# A Nanobody on Profilin: Reading the Interface One Mutation at a Time

The target is profilin.

Target sequence: MSWQSYVDNLMADGSCQDSAIVGYTDAKYVWAAHAGGTFSNITPQEIDVLIGKDRTSFFTNGMALGSKKCSVIRDSLHNEGDWTMDIRTKSQGGEPTYNITVGKAGKALVLVMGKEGVHGGQLNKKAFTMAEYLRKSGS

Starting nanobody, numbered sequentially along the chain: QVQLQESGGGLVQAGGSLRLSCAVSGIIDGKYEAYWYRQAPGKQRELVAIIWAGGLPIYADSAKGRFTISRDNTKNTVYLQMDNLKPEDTAVYYCNALDAEGDYWGQGTQVTVSS

In silico complex, binder last:
């Protein structure tokens, strides 16, 4: 199964406008992403902020994903049994905000961004379950 | 509006097979992820299998090699074929579906595996 096929499966129910599989260990870059989406532009520096030991500064300063400015809503990315982080895009020029969840596997992060109106809990379930599968499969 | 109805549970001898069905109403065109969970008495509910809207099947370790999840979008039904059943498979099995609008649960069907 290719990494792109996991992205395609995350997109298939129509709830997400973007998704990606991103490496955070030795292969620290985007492995696959929805074509033309924001996540395809995620940088190694942005990955470092996501996985970093500092779990407090981004609540005050925000963060960026593919250069899109975001607010952190909830962080359990390093918490055993959860391994998820909930994020929301910031509005720039009156556009809607969108919910994002990051799920952590052993070597990869699963990112999903919802369409307008898709609740964070649904995205969290998607990211959590895909990340759990990848973790148990060695990734 | 969305309703999930499980069927196909029952009593079966160890080594036997059952096929569970989950009839999904109220979700058009098959754009949902479907899950089977189970809960034995005194235990936490656990994931058994997932079939993603794109068709990717995922299995818990306890199900690999014995269970097969599938879907028939023309009947809007999700299946769990359970082979080589063991007494530890005894549980209430729940169908669960997730789409852009919500997270929906069936009422469950009892599976009992006797030795």

Every structure and every effect on binding described here is computed: treat them as sensible guesses from a prediction model, not as laboratory measurements.

## The CDR2 tryptophan

The starting design is the first baseline, and the first mutation is W52L, in CDR2. W52 is a broad aromatic side chain that lies against four target residues: N9, L10, K126 and M130. Leucine is also hydrophobic, but smaller and not aromatic. Predicted binding is weaker, so W52 stays. In the model, L52 keeps only the contact with the target's N9. The likely reason is size: leucine seems too small to cover the surface that the tryptophan covers.

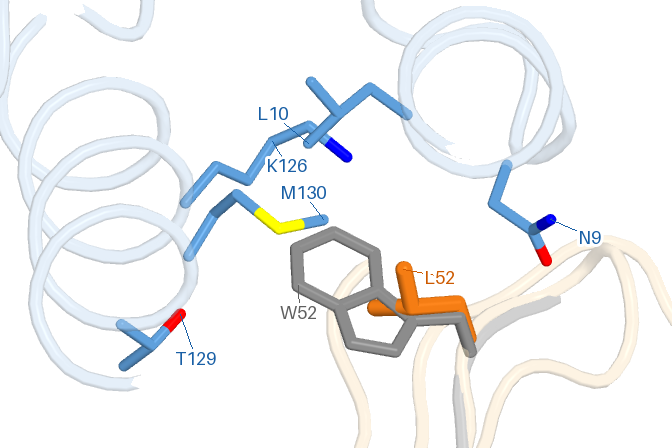
Close-up of W52L, with the old side chain gray, the new one orange and the target's N9, L10, K126, T129 and M130 blue. Dashes in these pictures mark polar contacts in a single prediction; the description keeps to bonds found in a majority of the models.

## The glycine late in CDR3

G102 sits near the end of CDR3, where it makes only light contact with the target's Q122. The next mutant is G102P, which swaps the most flexible residue for the most rigid one. Predicted binding is far weaker, and the baseline is unchanged. The model no longer places residue 102 reliably against the target, so there are no new contacts to read. Proline's stiffness probably doesn't suit the shape this loop needs.

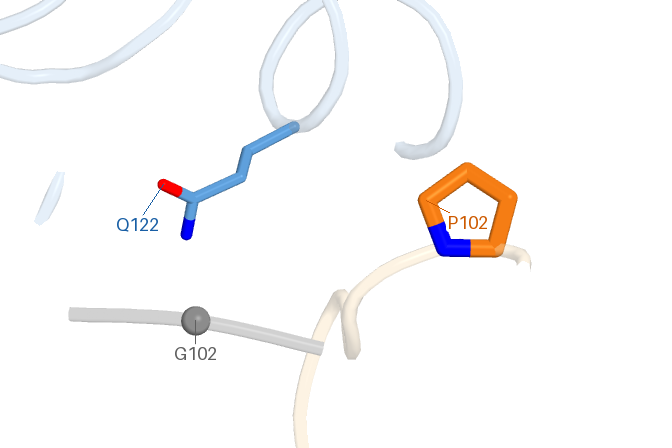
Close-up of G102P, with the variant laid onto the earlier design's pose and the target's Q122 shown.

The same position then takes a different side chain in G102T, on the same baseline. Threonine is small and polar, and far less restrictive than proline. The outcome is again weaker predicted binding, though the drop is not as large as with proline, and G102 is kept. On paper T102 gains something, a hydrogen bond from its backbone to the target's Q122, and W52 now also touches T129. Against that, A100 loses its contact with S15. The contacts alone don't settle why the balance is unfavorable; perhaps the loop simply prefers a residue with no side chain here.

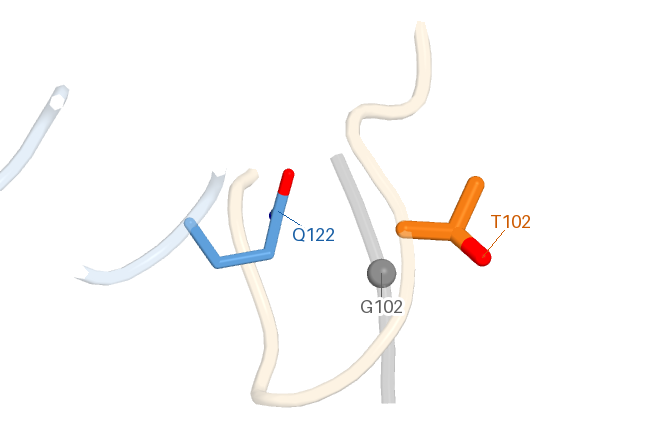
Close-up of G102T beside the target's Q122.

## The CDR2 glycines and CDR1 position 33

Back in CDR2, the next mutation is G55I. In the baseline, G55 lies at the tip of the loop and just reaches the target's N9. Isoleucine puts a bulky, branched hydrophobic group there. Predicted binding is far weaker, and G55 remains. The model finds no dependable placement for I55, which suggests that the side chain is too large for the space beside N9.

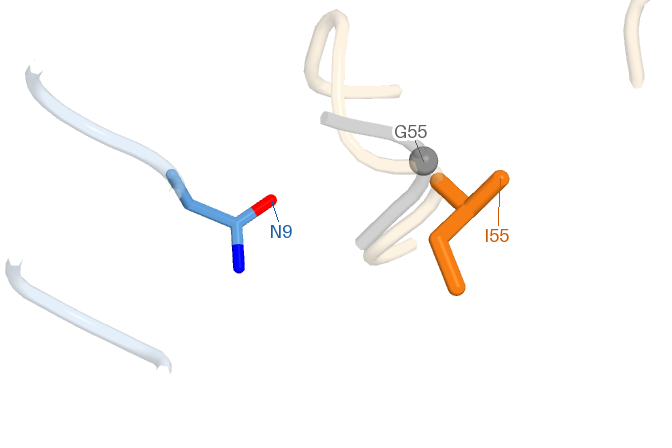
Close-up of G55I, with the target's N9 drawn.

E33T moves to CDR1. E33 has a divided role in the baseline: its negative charge forms a salt bridge with the target's K126, but it also sits close to the target's D13, which is negative too. Threonine is uncharged, so it gives up both the attraction and the repulsion. Predicted binding is far stronger, and E33T becomes part of the new baseline. T33 now makes a hydrogen bond to D13. Nearby in CDR3, L98 shifts its contact from K125 to K126, and A100 moves from S15 to G14. A fair inference is that relieving the clash of like charges at D13 is worth more than the lost salt bridge.

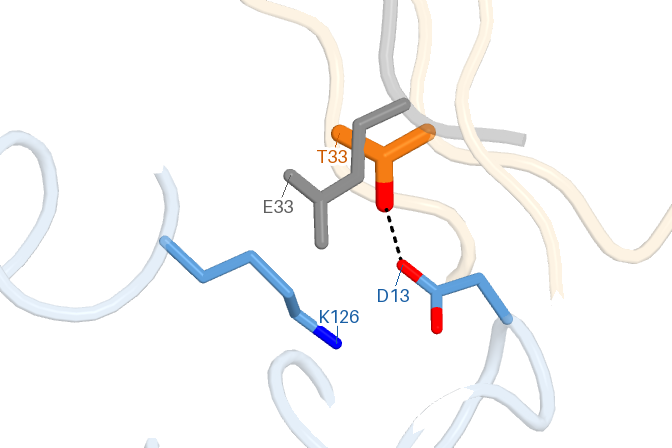
Close-up of E33T, with the target's D13 and K126 drawn.

The next mutant, built on T33, carries two neighboring CDR2 mutations, A53L + G54P. A53 is a small residue resting against the target's A12 and D13, while G54 uses its backbone to hydrogen-bond N9. Together, the two mutations make predicted binding far weaker, and neither is carried forward. L53 keeps A12 but loses D13, and P54 has only a slight contact with N9. The backbone hydrogen bonds to N9 from G54, G55 and L56 all disappear. Losing them plausibly accounts for much of the damage, but this mutant can't show which mutation is responsible.

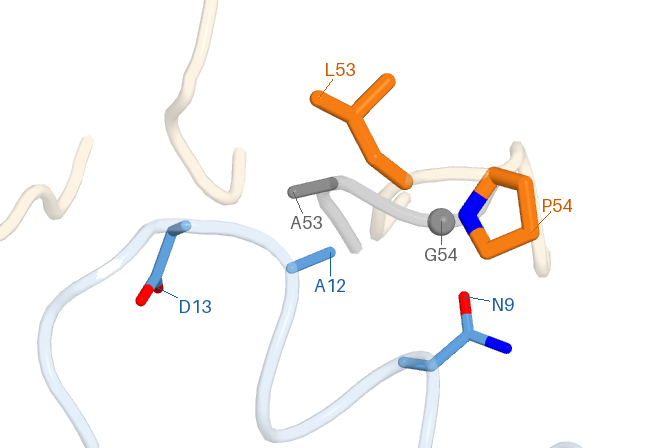
Close-up of A53L + G54P, with the target's N9, A12 and D13 drawn.

T33S returns to CDR1 and trims the new threonine by one methyl group. T33's hydroxyl is what allows its hydrogen bond to the target's D13, and serine has a hydroxyl too. Predicted binding is weaker, so T33 holds its place. S33 still makes the hydrogen bond to D13, so that bond cannot be the whole story. What is missing is the methyl group, which may help fill the space around this position.

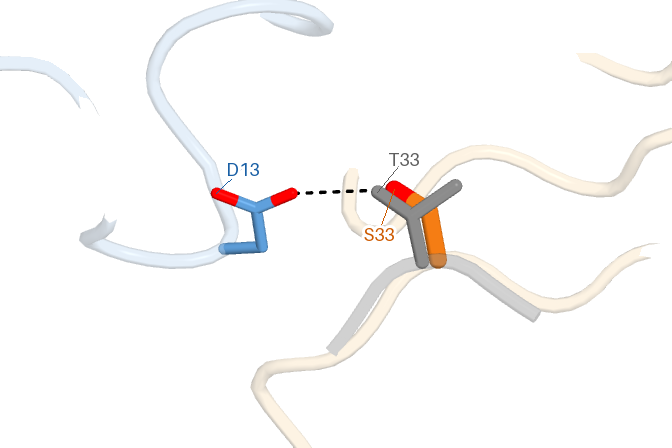
Close-up of T33S beside the target's D13.

G55A is the smallest possible step away from glycine, adding a single methyl group. In the current baseline, the backbone of G55 hydrogen-bonds the target's N9. Even so, predicted binding is far weaker, and the glycine stays. A55 keeps the same backbone hydrogen bond, so the listed contacts don't explain the loss. Because both alanine and the much larger isoleucine fare badly here, it is reasonable to suspect that position 55 has little tolerance for any side chain.

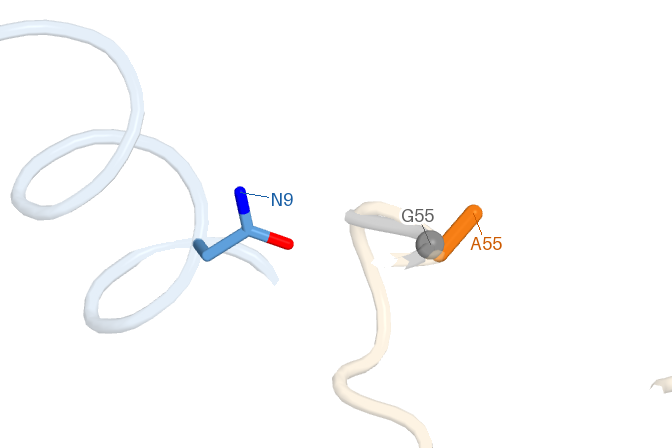
Close-up of G55A, with the target's N9 drawn.

T33A completes the comparison at position 33. Where serine keeps the hydroxyl and drops the methyl, alanine has no hydroxyl at all. The residue being replaced still hydrogen-bonds the target's D13. Predicted binding is weaker, and the baseline keeps T33. A33 has only a faint contact with D13, while A100 swaps G14 for S15. The lost hydrogen bond is the likeliest cause. Read with T33S, this suggests that threonine's hydroxyl and its methyl both contribute.

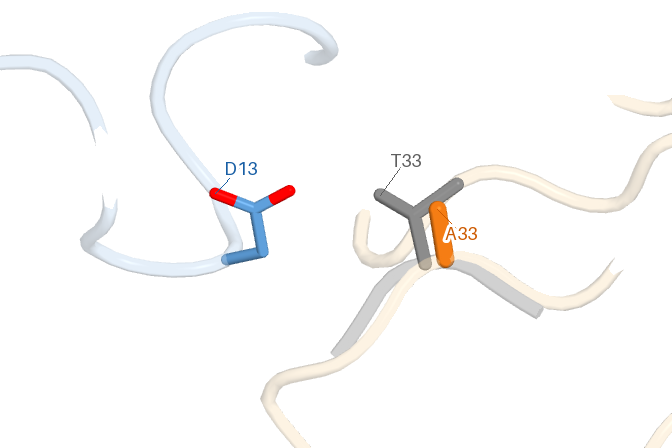
Close-up of T33A beside the target's D13.

## CDR3 beside D13 and Q122, and the CDR2 turn

D99N, in the middle of CDR3, replaces a negative side chain with a neutral one of nearly the same size. In the baseline, D99 lies at the edge of the target's D13, S15 and Q122, without a firm contact to any of them. Predicted binding is stronger, and N99 joins T33 in the new baseline. The backbone of N99 now hydrogen-bonds Q122, although A100 gives up its contact with G14. As at position 33, removing a negative charge close to D13 probably helps.

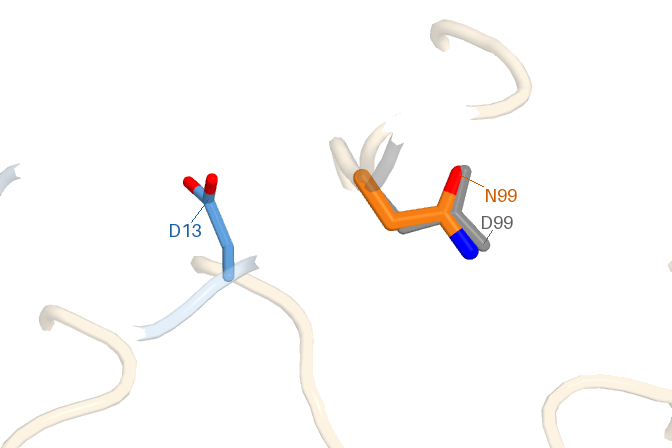
Close-up of D99N, with the target's D13 drawn.

G54P now appears on its own, without A53L. The glycine's backbone again hydrogen-bonds the target's N9. Predicted binding is far weaker, and G54 is retained. P54 does lie against N9 and A12, but the backbone hydrogen bonds from positions 54, 55 and 56 to N9 are gone, and A53 loses D13. Proline's rigid ring probably disturbs a turn that grips N9 through its backbone. This also clarifies the earlier double mutant: G54P alone is enough for a large loss, while the effect of A53L remains unknown.

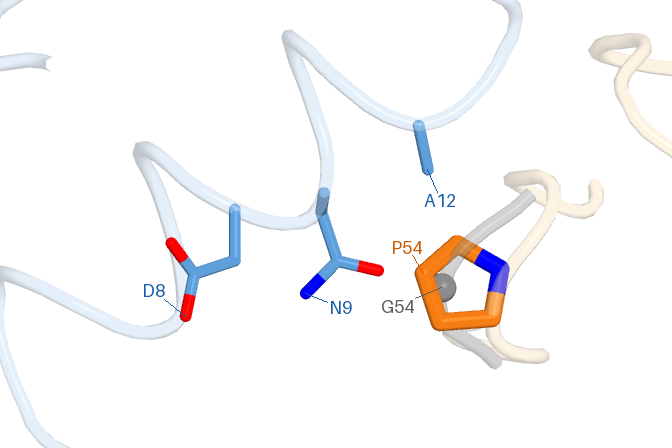
Close-up of G54P, with the target's D8, N9 and A12 drawn.

G102T is tried a second time, now on a baseline with T33 and N99. As before, G102 has only a light contact with the target's Q122. Predicted binding is weaker here as well, and the glycine stays. T102 touches Q122 no more firmly than glycine did. A100 gains a backbone hydrogen bond with D13 and a contact with G14, but N99 loses its backbone hydrogen bond to Q122. That loss may matter, though the main point is that threonine is unfavorable on both baselines.

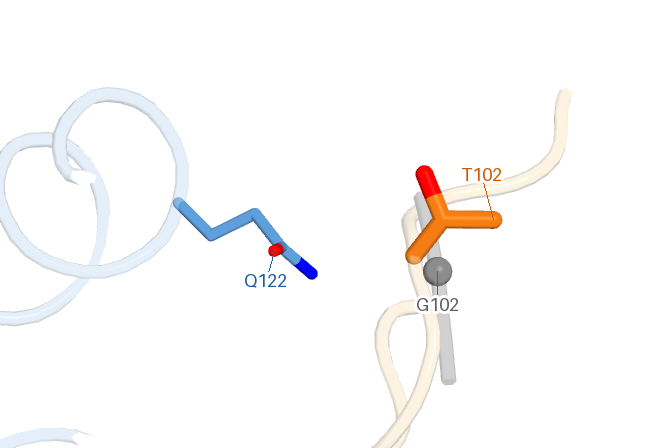
Close-up of G102T on the later baseline, with the target's Q122 drawn.

The next mutant combines P57K in CDR2 with E101D in CDR3. Neither P57 nor E101 has a lasting contact with the target. P57K exchanges a rigid residue for a long, positively charged one, while E101D keeps the negative charge on a shorter side chain. Predicted binding is stronger, and both mutations enter the baseline. Yet K57 and D101 don't settle against the target either, so the contacts offer no explanation. Since the two were only tried together, the gain can't be assigned to one of them.

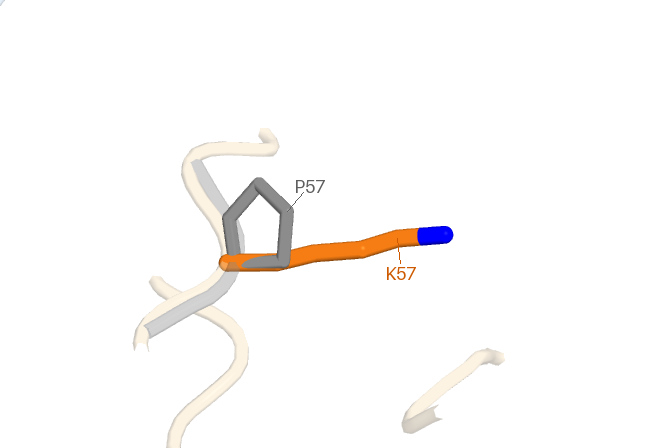
Close-up of P57K, where no target residue is close enough to be drawn.

## The lysine patch

Y35R replaces a CDR1 aromatic that rests against the target's K125. Arginine is long enough to reach, but it is positively charged, as are K125 and its neighbor K126. Predicted binding is far weaker, and Y35 stays. R35 makes no lasting contact with the target, and the disturbance spreads into CDR3: N96 loses its hydrogen bond to K125, L98 its contact with K126, and N99 its backbone hydrogen bond to Q122. Repulsion between like charges is the simplest explanation, along with the loss of the tyrosine ring.

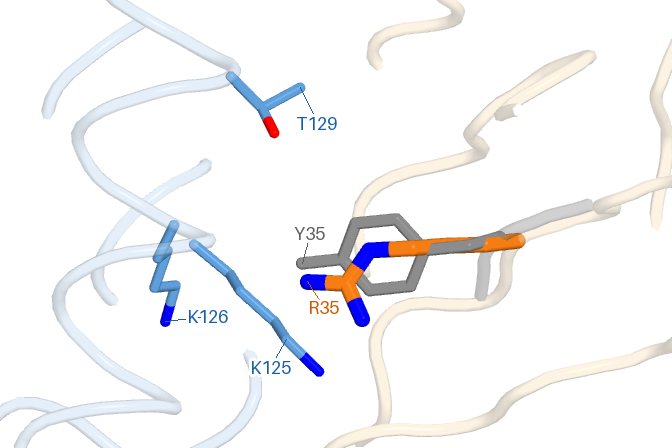
Close-up of Y35R, with the target's K125, K126 and T129 drawn.

L98M, in CDR3, trades one hydrophobic side chain for another that is longer and more flexible. L98 lies against the target's Q122 and K126. Predicted binding is about the same, so the baseline keeps leucine. M98 holds both contacts and adds K125, but the extra reach brings no clear benefit. Both side chains seem to do the same hydrophobic job.

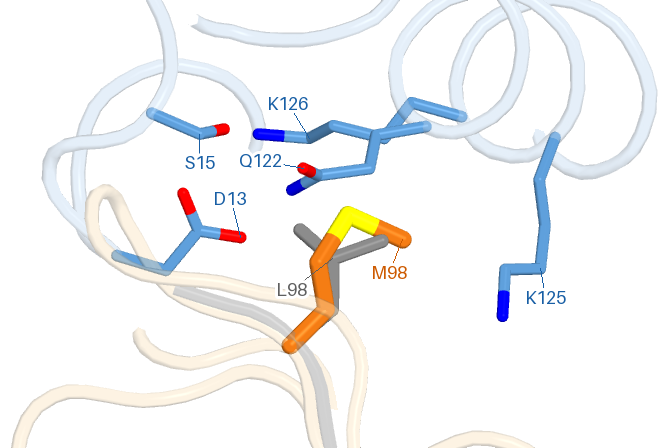
Close-up of L98M, with the target's D13, S15, Q122, K125 and K126 drawn.

## The whole interface

The best design overall is the last baseline, which carries E33T, P57K, D99N and E101D. Its predicted binding is far stronger than that of the starting nanobody.

Final nanobody sequence: QVQLQESGGGLVQAGGSLRLSCAVSGIIDGKYTAYWYRQAPGKQRELVAIIWAGGLKIYADSAKGRFTISRDNTKNTVYLQMDNLKPEDTAVYYCNALNADGDYWGQGTQVTVSS

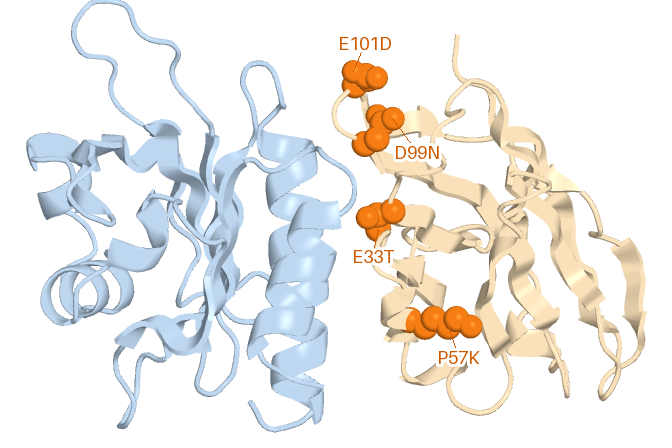
The whole final complex, with the target pale blue, the binder pale orange and the side chains that differ from the start shown as orange spheres.

## What profilin wants from this binder

Three areas of the target carry the predicted interface. Around N9, the predictions favor glycine at positions 54 and 55, whose backbones hydrogen-bond N9 alongside that of L56. Proline at 54 and any side chain tried at 55 are best avoided. W52 should stay large and aromatic, since leucine loses most of its contacts.

Near D13, the predictions favor neutral residues over acidic ones. At position 33, threonine does better than glutamate, serine or alanine, which points to a small side chain with both a hydroxyl and a methyl group. At position 99, asparagine is preferred to aspartate.

Around K125 and K126, the tyrosine at position 35 is favored, and a positive charge there is not. Position 98 accepts either leucine or methionine. D103 forms a salt bridge with K125, which makes chemical sense, but no mutation tests it. At position 102, glycine is preferred to both threonine and proline.

P57K + E101D is worth keeping as a pair, but its benefit has no visible cause and can't be divided between the two. The broader lesson is to match charge locally: a negative side chain can suit the lysines yet be a poor choice beside D13.